# Redesigning a Minibinder Against a DUF5680 Domain-Containing Protein

The target is a DUF5680 domain-containing protein from the Terrabacteria group, and the binder is an 83-residue minibinder.

Target sequence: MVEFEKGDFLTFLLEAKRHTYAALGDAASVRPVLPGSRQLEWRDRAWLYRDIYFGMAFFVGQEVVSWQAQPVWSMAYAGGVIEELGGQAEKVGTIYAFLRRALRQVSAELPFRGPACWEEQDWRYINRVEGNLEVFQGEEEITAAGTVLYRLRYCGGFLR

Starting binder sequence: NEELSEFIQEVQEDIRQMYRYMRRNGSDNSDVEELERLEEELDAVAAAGARPGASVADALRQLASIETRLFTLLFRMEERRAR

The two are predicted to dock like this:
């Protein structure tokens, strides 16, 4: 039987997200199990966090947390920069730098992506979620001066 | 100022990660020149921030600019690798 305290799970999840969201390029990367994907991992004792995804300007992937080698929690996601900007490296870089600063604010109160709101001048990150760690779904977006530049949807929960 | 110190450390680590990325994946001369420029700019921000009376707001803006340029560089390198 796989048994763990939910407080220990949350502590590990937040640490894993802070390390992997902070990683630039392939710094936290391991050899991916799926050809063409990227894979980030974080491990602490019996806990393993894995994030596997495809794409860059638009991307699709999932995070999985395992305890004692048993998958216990997962979040799937899809999103990215709007199509009009996907080939504009400077715009994409600006958007993802802002996204990373917002995602660094992940907290126990909202552990899925970033905070409900984060602003720098006329740039705004928003994150709306329904549910909780057991089962949830949500959406994040970035706007600049009211124009949407980035959107991502996610969902997940504890695995049974 | 703890916020400034933490951000400098984060960008210092970003630059180290970019050098490792280039060693693993390759780079051209213009990539290396840009990264070296960003490193020089970071060093200047860190030195200026250590002085009495330094503007924390100016330093934070400079760090954000450096971070944006690192992401832009990374994205361009990733696009070339995908071809």
């Amino acid at each position: 039987m796989v048994e763990f305290e939910k407080g220990d799970f949350l502590t590990f999840l937040l640490e894993a997200k802070r390390h992997t969201y902070a990683a630039l390029g392939d710094a936290a990367s391991v050899r991916p199990v799926l050809p063409g994907s990227r894979q980030l991992e974080w491990r602490d004792r019996a806990w393993l966090y894995r994030d596997i995804y495809f794409g860059m300007a638009f991307f699709v992937g999932q995070e999985v947390v395992s305890w004692q080698a048993q998958p216990v929690w997962s979040m799937a996601y899809a999103g990215g920069v709007i199509e009009e900007l996907g080939g504009q490296a400077e715009k994409v870089g600006t958007i993802y730098a802002f996204l990373r600063r917002a995602l660094r604010q992940v907290s126990a109160e909202l552990p899925f992506r970033g905070p409900a709101c984060w602003e720098e001048q006329d740039w705004r990150y928003i994150n709306r979620v329904e549910g909780n760690l057991e089962v949830f779904q949500g959406e994040e977006e970035i706007t600049a001066a009211g124009t949407v530049l980035y959107r991502l949807r996610y969902c997940g929960g504890f695995l049974r | 100022n703890e916020e400034l110190s933490e951000f400098i450390q984060e960008v210092q680590e970003d630059i180290r990660q970019m050098y490792r990325y280039m060693r693993r994946n390759g780079s051209d001369n213009s990539d290396v020149e840009e990264l070296e420029r960003l490193e020089e700019e970071l060093d200047a921000v860190a030195a200026a921030g250590a002085r009495p009376g330094a503007s924390v707001a100016d330093a934070l803006r400079q760090l954000a600019s450096i971070e944006t340029r690192l992401f832009t560089l990374l994205f361009r390198m990733e696009e070339r690798r995908a071809r």

The shifts in binding described here reflect how a structure prediction model scores the interface of each variant, so structures and outcomes alike are computed, not measured.

## Phe71Met/Leu74Val

The double mutant Phe71Met/Leu74Val, made on the starting design, is evaluated for its effect on binding to the target, and the predicted call is neutral. Both residues sit on the binder's third helix. Phe71 rests against the target's Leu24, Gly93, Tyr96, Ala97 and Arg100; Met71 keeps all of these but Tyr96. Leu74 touches the target's Leu24 and Gly25, and the shorter Val74 reaches only Leu24. Perhaps the pair costs little because both new side chains are still hydrophobic and most of the contact survives. The starting design remains the best design so far.

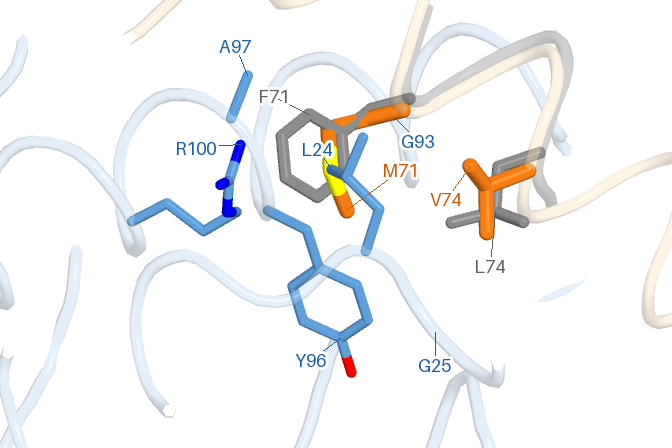
Close-up of Phe71Met/Leu74Val, with the old side chains in gray, the new ones in orange and the target's Leu24, Gly25, Gly93, Tyr96, Ala97 and Arg100 in blue. Throughout, dashed lines are the polar contacts of just the one model drawn; only those that persist from model to model count as bonds in the text.

## Phe71Tyr

Applied to the same starting design, Phe71Tyr is predicted to be neutral for binding the target. The substitution adds a hydroxyl group to the ring at position 71 on the binder's third helix. Tyr71 meets the same five target residues as Phe71 did: Leu24 on a loop, and Gly93, Tyr96, Ala97 and Arg100 on a helix. The hydroxyl finds no new partner in the model, which may be why nothing shifts. The mutant is not carried forward.

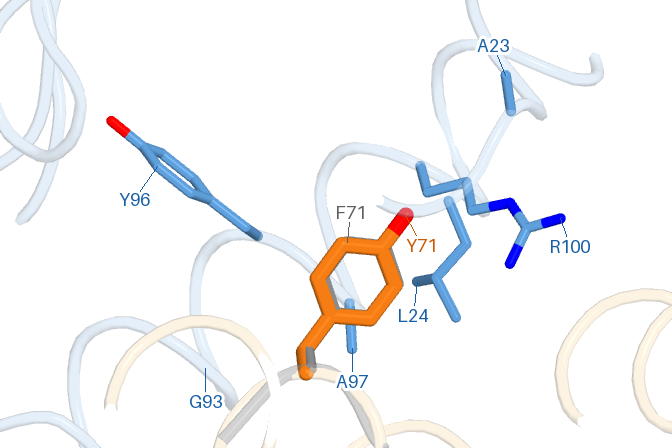
Close-up of Phe71Tyr with the target's Ala23, Leu24, Gly93, Tyr96, Ala97 and Arg100.

## Arg81Gln

One change is made to the binder, Arg81Gln, and the predicted outcome for binding is no change. Arg81 lies near the end of the third helix, where its positive charge sits close to that of the target's Arg38. Gln81 is uncharged and makes no lasting contact with the target. Removing a clash of like charges could be expected to help, but the prediction shows no gain; the repulsion was probably weak to begin with. The best design so far keeps Arg81.

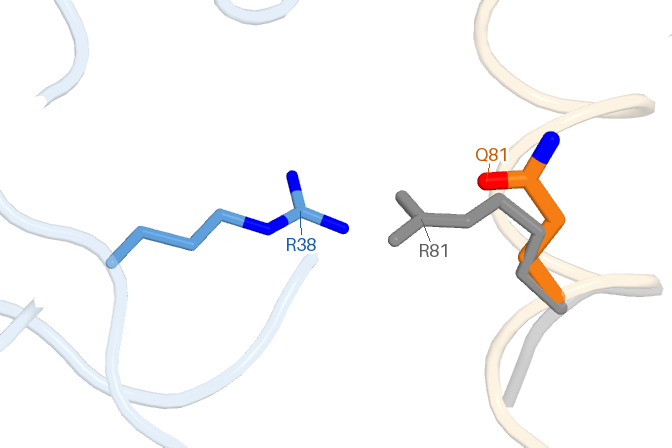
Close-up of Arg81Gln with the target's Arg38.

## Ala64Ser

The affinity of the Ala64Ser mutant probably stays level with that of the best design so far. Position 64 is on the third helix, at the margin of the interface, where Ala64 only grazes the target's Arg101. Ser64 does the same. Serine is barely larger than alanine, and its added polar group makes no hydrogen bond to the target in the model, so a flat result is unsurprising. Ala64 stays.

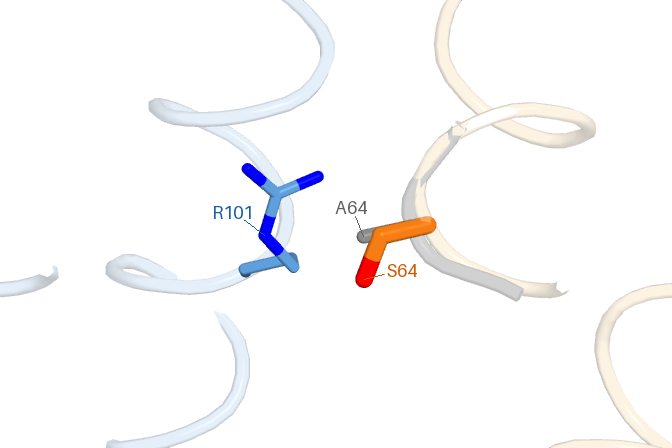
Close-up of Ala64Ser with the target's Arg101.

## Phe75Tyr

The next entry is the single substitution Phe75Tyr, and its predicted verdict is stabilizing for binding. Phe75, on the third helix, lies against the target's Met56, Ala57, Ala89 and Val92. Tyr75 holds on to Ala57, Ala89 and Val92, loses Met56, and gains a hydrogen bond to the backbone of the target's Gly86. Nearby, the binder's Arg76 also picks up a salt bridge with the target's Glu90. A likely reason for the gain is that tyrosine keeps the aromatic ring while adding a polar group that finds a partner. Phe75Tyr is carried forward, and the mutant becomes the best design so far.

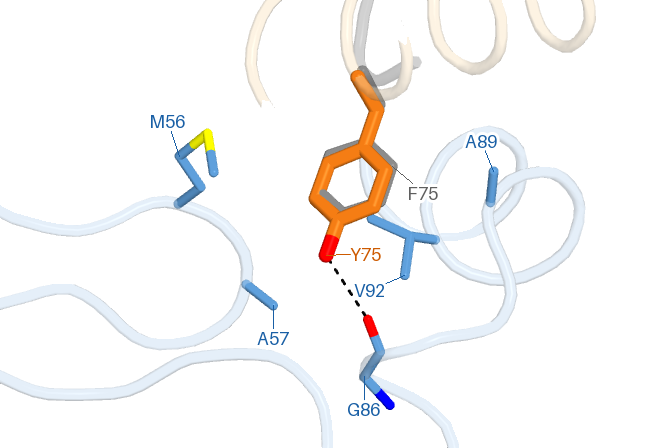
Close-up of Phe75Tyr with the target's Met56, Ala57, Gly86, Ala89 and Val92.

## Arg76Met

Arg76Met is evaluated for its effect on binding to the target, and the predicted call is neutral. In the best design so far, Arg76 on the third helix leans on the target's Ala89 and pairs with the oppositely charged Glu90. Met76 has no charge and only brushes those two residues. Other contacts move as well: the binder's Asp14 gains a salt bridge with the target's Arg104, while Phe71 loses Gly93 and Thr72 loses Ala89. The new salt bridge may offset the lost one, though the contacts cannot prove it. Arg76 is retained.

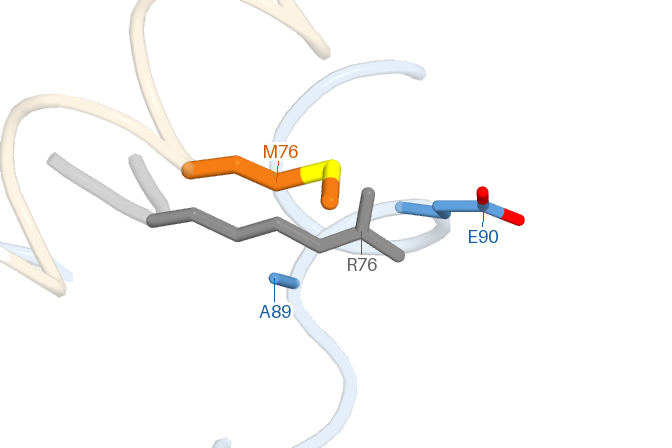
Close-up of Arg76Met with the target's Ala89 and Glu90.

## Glu3Tyr

Applied to this binder, Glu3Tyr is predicted to be beneficial for binding the target. Position 3 is near the start of the first helix, and Glu3 has no lasting contact with the target. Tyr3 lightly touches Trp118, on one of the target's strands. An aromatic side chain is a more natural neighbor for tryptophan than a charged one, which may be part of the reason, although so slight a contact does not fully account for the gain. The salt bridge between the binder's Arg76 and the target's Glu90 disappears at the same time, without spoiling the result. Glu3Tyr joins Phe75Tyr in the best design so far.

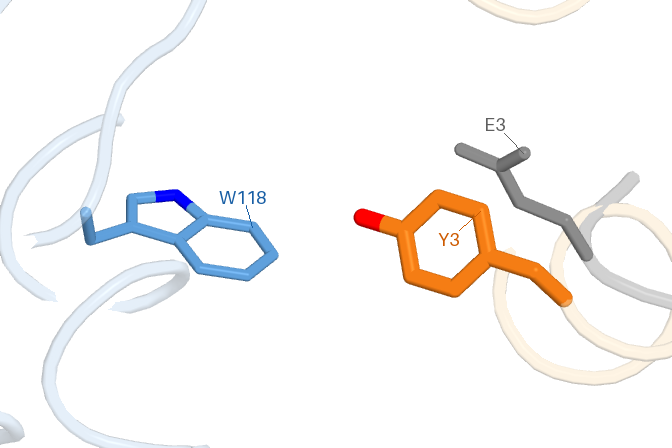
Close-up of Glu3Tyr with the target's Trp118.

## Thr68Asn

One change is made to the binder, Thr68Asn, and the predicted outcome for binding is a large improvement. Thr68, on the third helix, sits against the target's Thr94. Asn68 keeps that contact and adds a hydrogen bond to the target's Arg101. Asparagine is a little larger than threonine and carries an amide, so the gain plausibly comes from the new polar contact with the arginine. Thr68Asn is carried forward, and the best design so far now holds Tyr3, Asn68 and Tyr75.

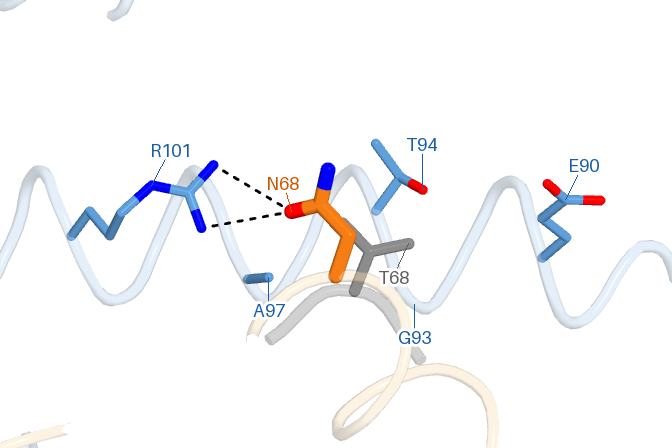
Close-up of Thr68Asn with the target's Glu90, Gly93, Thr94, Ala97 and Arg101.

## Glu79Asp

The affinity of the Glu79Asp mutant probably sinks below that of the best design so far. Glu79 is on the third helix and just grazes the target's Met56 and Gly86. Asp79 carries the same negative charge on a shorter side chain, and makes no steady contact with the target. The lost reach may contribute, but the original touch is so light that the contacts explain the decline only in part. Glu79 stays.

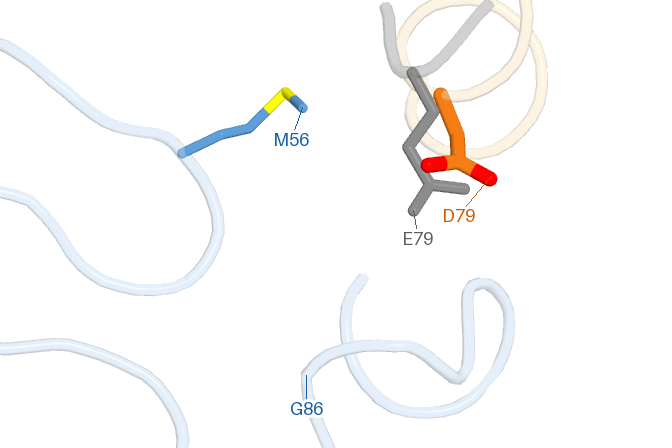
Close-up of Glu79Asp with the target's Met56 and Gly86.

## Phe71Glu

The entry here is Phe71Glu, and its predicted verdict is neutral for binding. Phe71 lies against the target's Leu24, Gly93, Tyr96, Ala97 and Arg100. Glu71 keeps Gly93, Tyr96 and Ala97, gives up Leu24, and forms a salt bridge with Arg100. The binder's Gln17, on the first helix, also loses its contacts with the target's Leu24 and Ala27. One reading is that the attraction between opposite charges roughly pays for the lost hydrophobic contact. The mutant is not carried forward, so Phe71 remains.

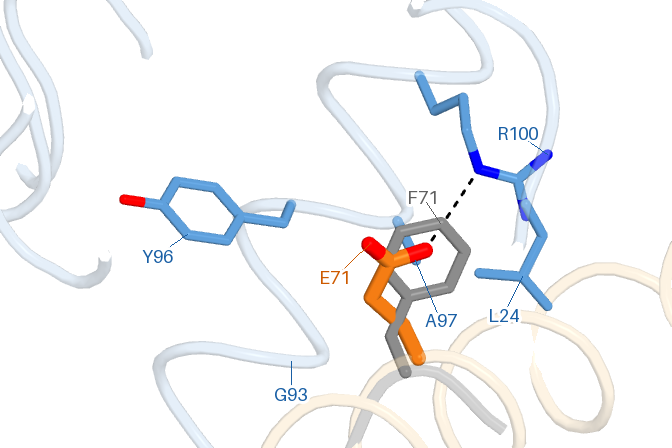
Close-up of Phe71Glu with the target's Leu24, Gly93, Tyr96, Ala97 and Arg100.

## Asp14Phe

Asp14Phe is evaluated for its effect on binding to the target, and the predicted call is strongly unfavorable. Asp14, on the first helix, touches the target's Leu24 and forms salt bridges with Arg100 and Arg104. For Phe14 the model cannot settle on a reliable placement, so its contacts are not described. The likely problem is the loss of a negative charge that faces two positive ones, which an uncharged ring cannot replace. Asp14 is kept.

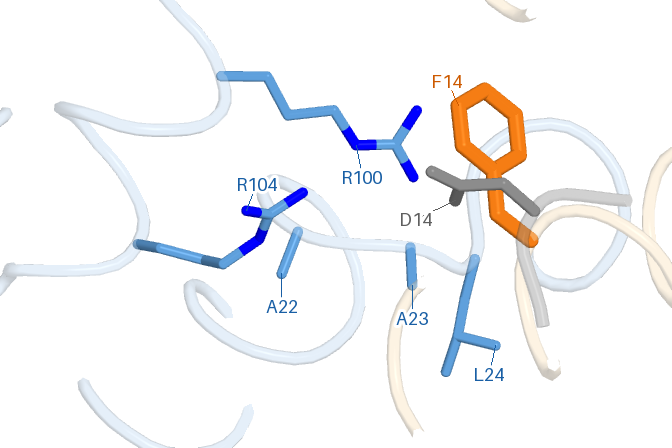
Close-up of Asp14Phe with the target's Ala22, Ala23, Leu24, Arg100 and Arg104.

## Gln17Pro/Phe71Ile

Applied to this binder, the pair Gln17Pro/Phe71Ile is predicted to be detrimental to binding the target. Gln17, on the first helix, hydrogen-bonds to the backbone of the target's Leu24 and lies against Leu24 and Ala27; Pro17 only skims Leu24. On the third helix, Ile71 keeps the contacts Phe71 had with the target's Leu24, Gly93, Tyr96 and Ala97 but loses Arg100. The binder's Leu70 gains Leu24, while Asp14 loses its salt bridge with Arg104. Proline's side chain has no polar group to replace glutamine's hydrogen bond, which may matter, but the two substitutions came together and the decline cannot be assigned to either. Neither is kept.

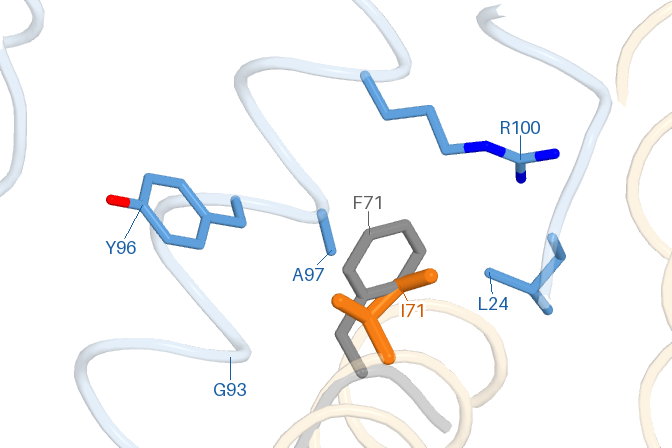
Close-up of Phe71Ile, from the double mutant, with the target's Leu24, Gly93, Tyr96, Ala97 and Arg100.

## Phe7Glu

One change is made to the binder, Phe7Glu, and the predicted outcome for binding is a large decline. Phe7, on the first helix, rests against the target's Arg101. Glu7 makes no steady contact with the target. An acid near an arginine sounds attractive on paper, yet no salt bridge forms in the model, so the mutant probably loses the bulk of the ring and gains nothing in return. Phe7 remains in the best design so far.

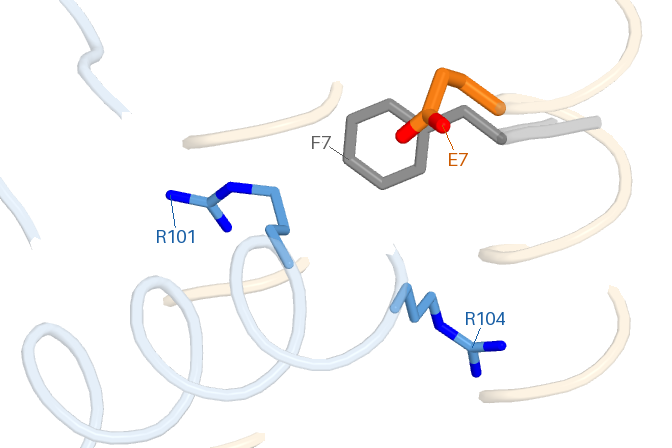
Close-up of Phe7Glu with the target's Arg101 and Arg104.

## Asn68His

The affinity of the Asn68His mutant probably sinks far below that of the best design so far. Asn68 touches the target's Thr94 and hydrogen-bonds to Arg101. His68 still touches Thr94, and it hydrogen-bonds both to Thr94 and to the backbone of Glu90, but the bond to Arg101 is gone. The binder's Glu67 also gains contact with Ala97. By number of contacts His68 looks no poorer, so the count alone does not explain the drop; losing the Arg101 partner is a possible cause. Asn68 stays.

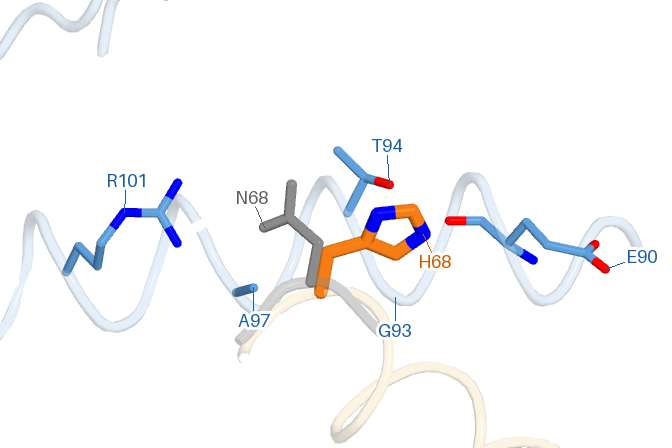
Close-up of Asn68His with the target's Glu90, Gly93, Thr94, Ala97 and Arg101.

## Glu67Arg

The entry here is Glu67Arg, and its predicted verdict is strongly destabilizing for binding. Glu67, on the third helix, forms salt bridges with three target arginines, Arg100, Arg101 and Arg104, and also lies against Arg101. The model gives no trustworthy placement for Arg67. Reversing the charge puts a positive side chain where three positive ones gather, so repulsion in place of attraction is the probable reason. Glu67 is retained.

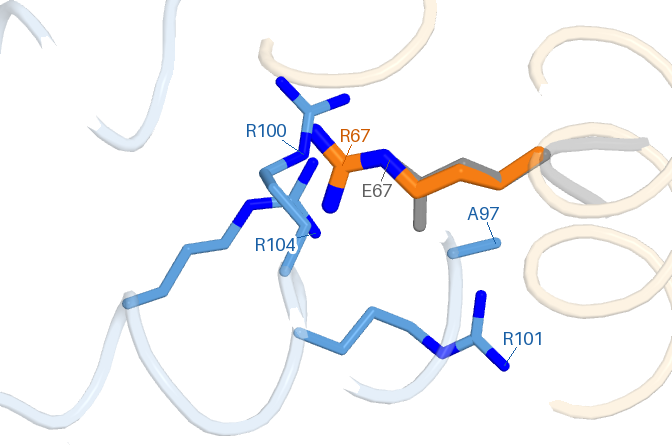
Close-up of Glu67Arg, with the mutant laid onto the earlier design's pose, and the target's Ala97, Arg100, Arg101 and Arg104.

## Thr72Phe

Thr72Phe is evaluated for its effect on binding to the target, and the predicted call is strongly unfavorable. Thr72 sits on the third helix against the target's Ala89 and Glu90, and Phe72 is modelled against the same two residues. The listed contacts therefore do not explain the result. Phenylalanine is much larger than threonine, and the space here may be too tight for it, but that is only an inference. Thr72 is kept.

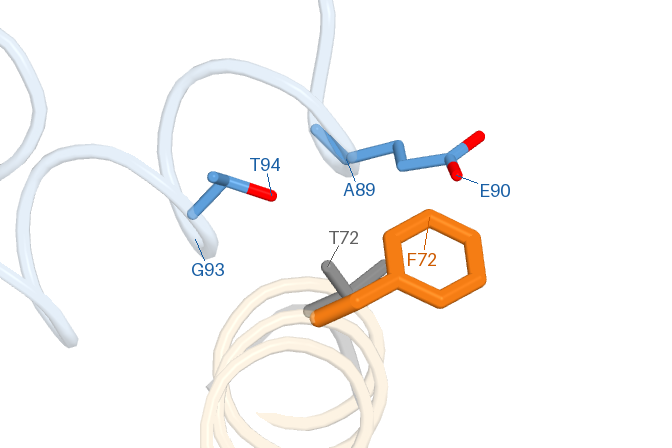
Close-up of Thr72Phe with the target's Ala89, Glu90, Gly93 and Thr94.

## Phe71Asp/Glu78Arg

Applied to this binder, the pair Phe71Asp/Glu78Arg is predicted to be beneficial for binding the target. Both positions are on the third helix. Asp71 keeps the target's Gly93 and Ala97, drops Leu24 and Tyr96, and forms a salt bridge with Arg100. Glu78 had a salt bridge with the target's Arg38 and lay against Met56. Arg78 still touches both, though its charge now matches that of Arg38; in exchange it forms a salt bridge with Asp26 and a hydrogen bond to the backbone of Gly25. Elsewhere, the binder's Arg24 loses its own salt bridge with Asp26, and Thr72 gains a hydrogen bond to the backbone of Glu90. New pairings of opposite charge may underlie the gain, but the two substitutions were not tested apart. Both are carried forward into the best design so far.

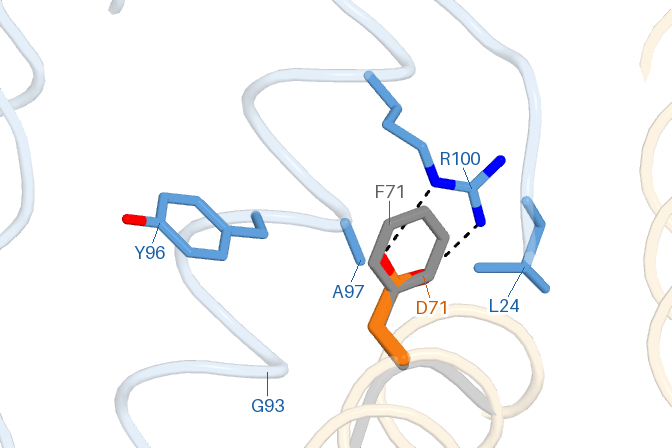
Close-up of Phe71Asp, from the double mutant, with the target's Leu24, Gly93, Tyr96, Ala97 and Arg100.

## Glu13Asn

One change is made to the binder, Glu13Asn, and the predicted outcome for binding is no change. Glu13, on the first helix, has no steady contact with the target, and Asn13 merely grazes Ala23. The binder's Thr72 loses its hydrogen bond to the backbone of the target's Glu90. A side chain that hardly meets the target has little to offer, which fits the flat result. Glu13 stays.

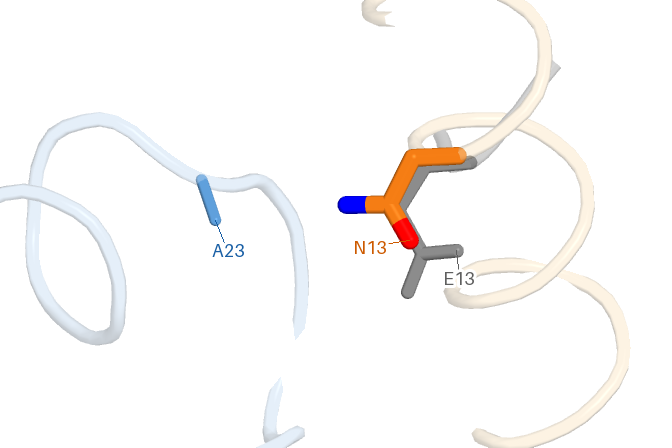
Close-up of Glu13Asn with the target's Ala23.

## The final design

The overall best is the Phe71Asp/Glu78Arg mutant, which also carries Glu3Tyr, Thr68Asn and Phe75Tyr. It is predicted to bind far better than the starting design, and its interface is modelled with confidence.

Final binder sequence: NEYLSEFIQEVQEDIRQMYRYMRRNGSDNSDVEELERLEEELDAVAAAGARPGASVADALRQLASIENRLDTLLYRMRERRAR

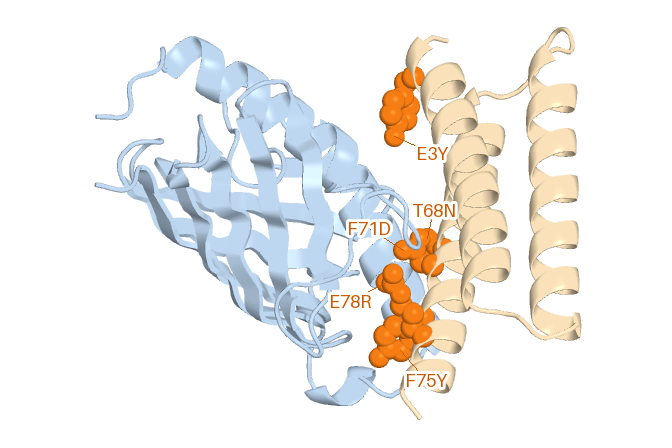
The whole final complex, with the target in pale blue, the binder in pale orange and the side chains that differ from the start as orange spheres.

## What this target wants from a binder

The predictions favor negative charge facing the target's cluster of Arg100, Arg101 and Arg104. Binder residues Glu67 and Asp14 supply it, and replacing Glu67 with arginine or Asp14 with phenylalanine is predicted to be very costly. Glu10 also pairs with Arg104 in the model, though it was never varied. Acid is not welcome everywhere near these arginines, however: position 7 favors phenylalanine over glutamate.

Position 68 calls for a small polar side chain that reaches Arg101. Asparagine is strongly preferred to both threonine and histidine. Position 75 favors an aromatic ring with a hydroxyl group, as tyrosine outranks phenylalanine there. At position 72, threonine is favored and phenylalanine is best avoided.

Position 71 is tolerant. Tyrosine and glutamate are each predicted to match phenylalanine, and methionine does so alongside Leu74Val. Aspartate appears in the improved pair with Arg78, and isoleucine in the weakened pair with Pro17, so neither can be judged alone. The same caution covers arginine at position 78, near the target's Asp26, and proline at position 17.

At the edges, tyrosine at position 3 is favored near the target's Trp118, and glutamate at position 79 over aspartate, though the contacts explain neither fully. Positions 13, 64, 76 and 81 show no predicted effect from the single substitutions tried, so they look like poor places to seek large gains.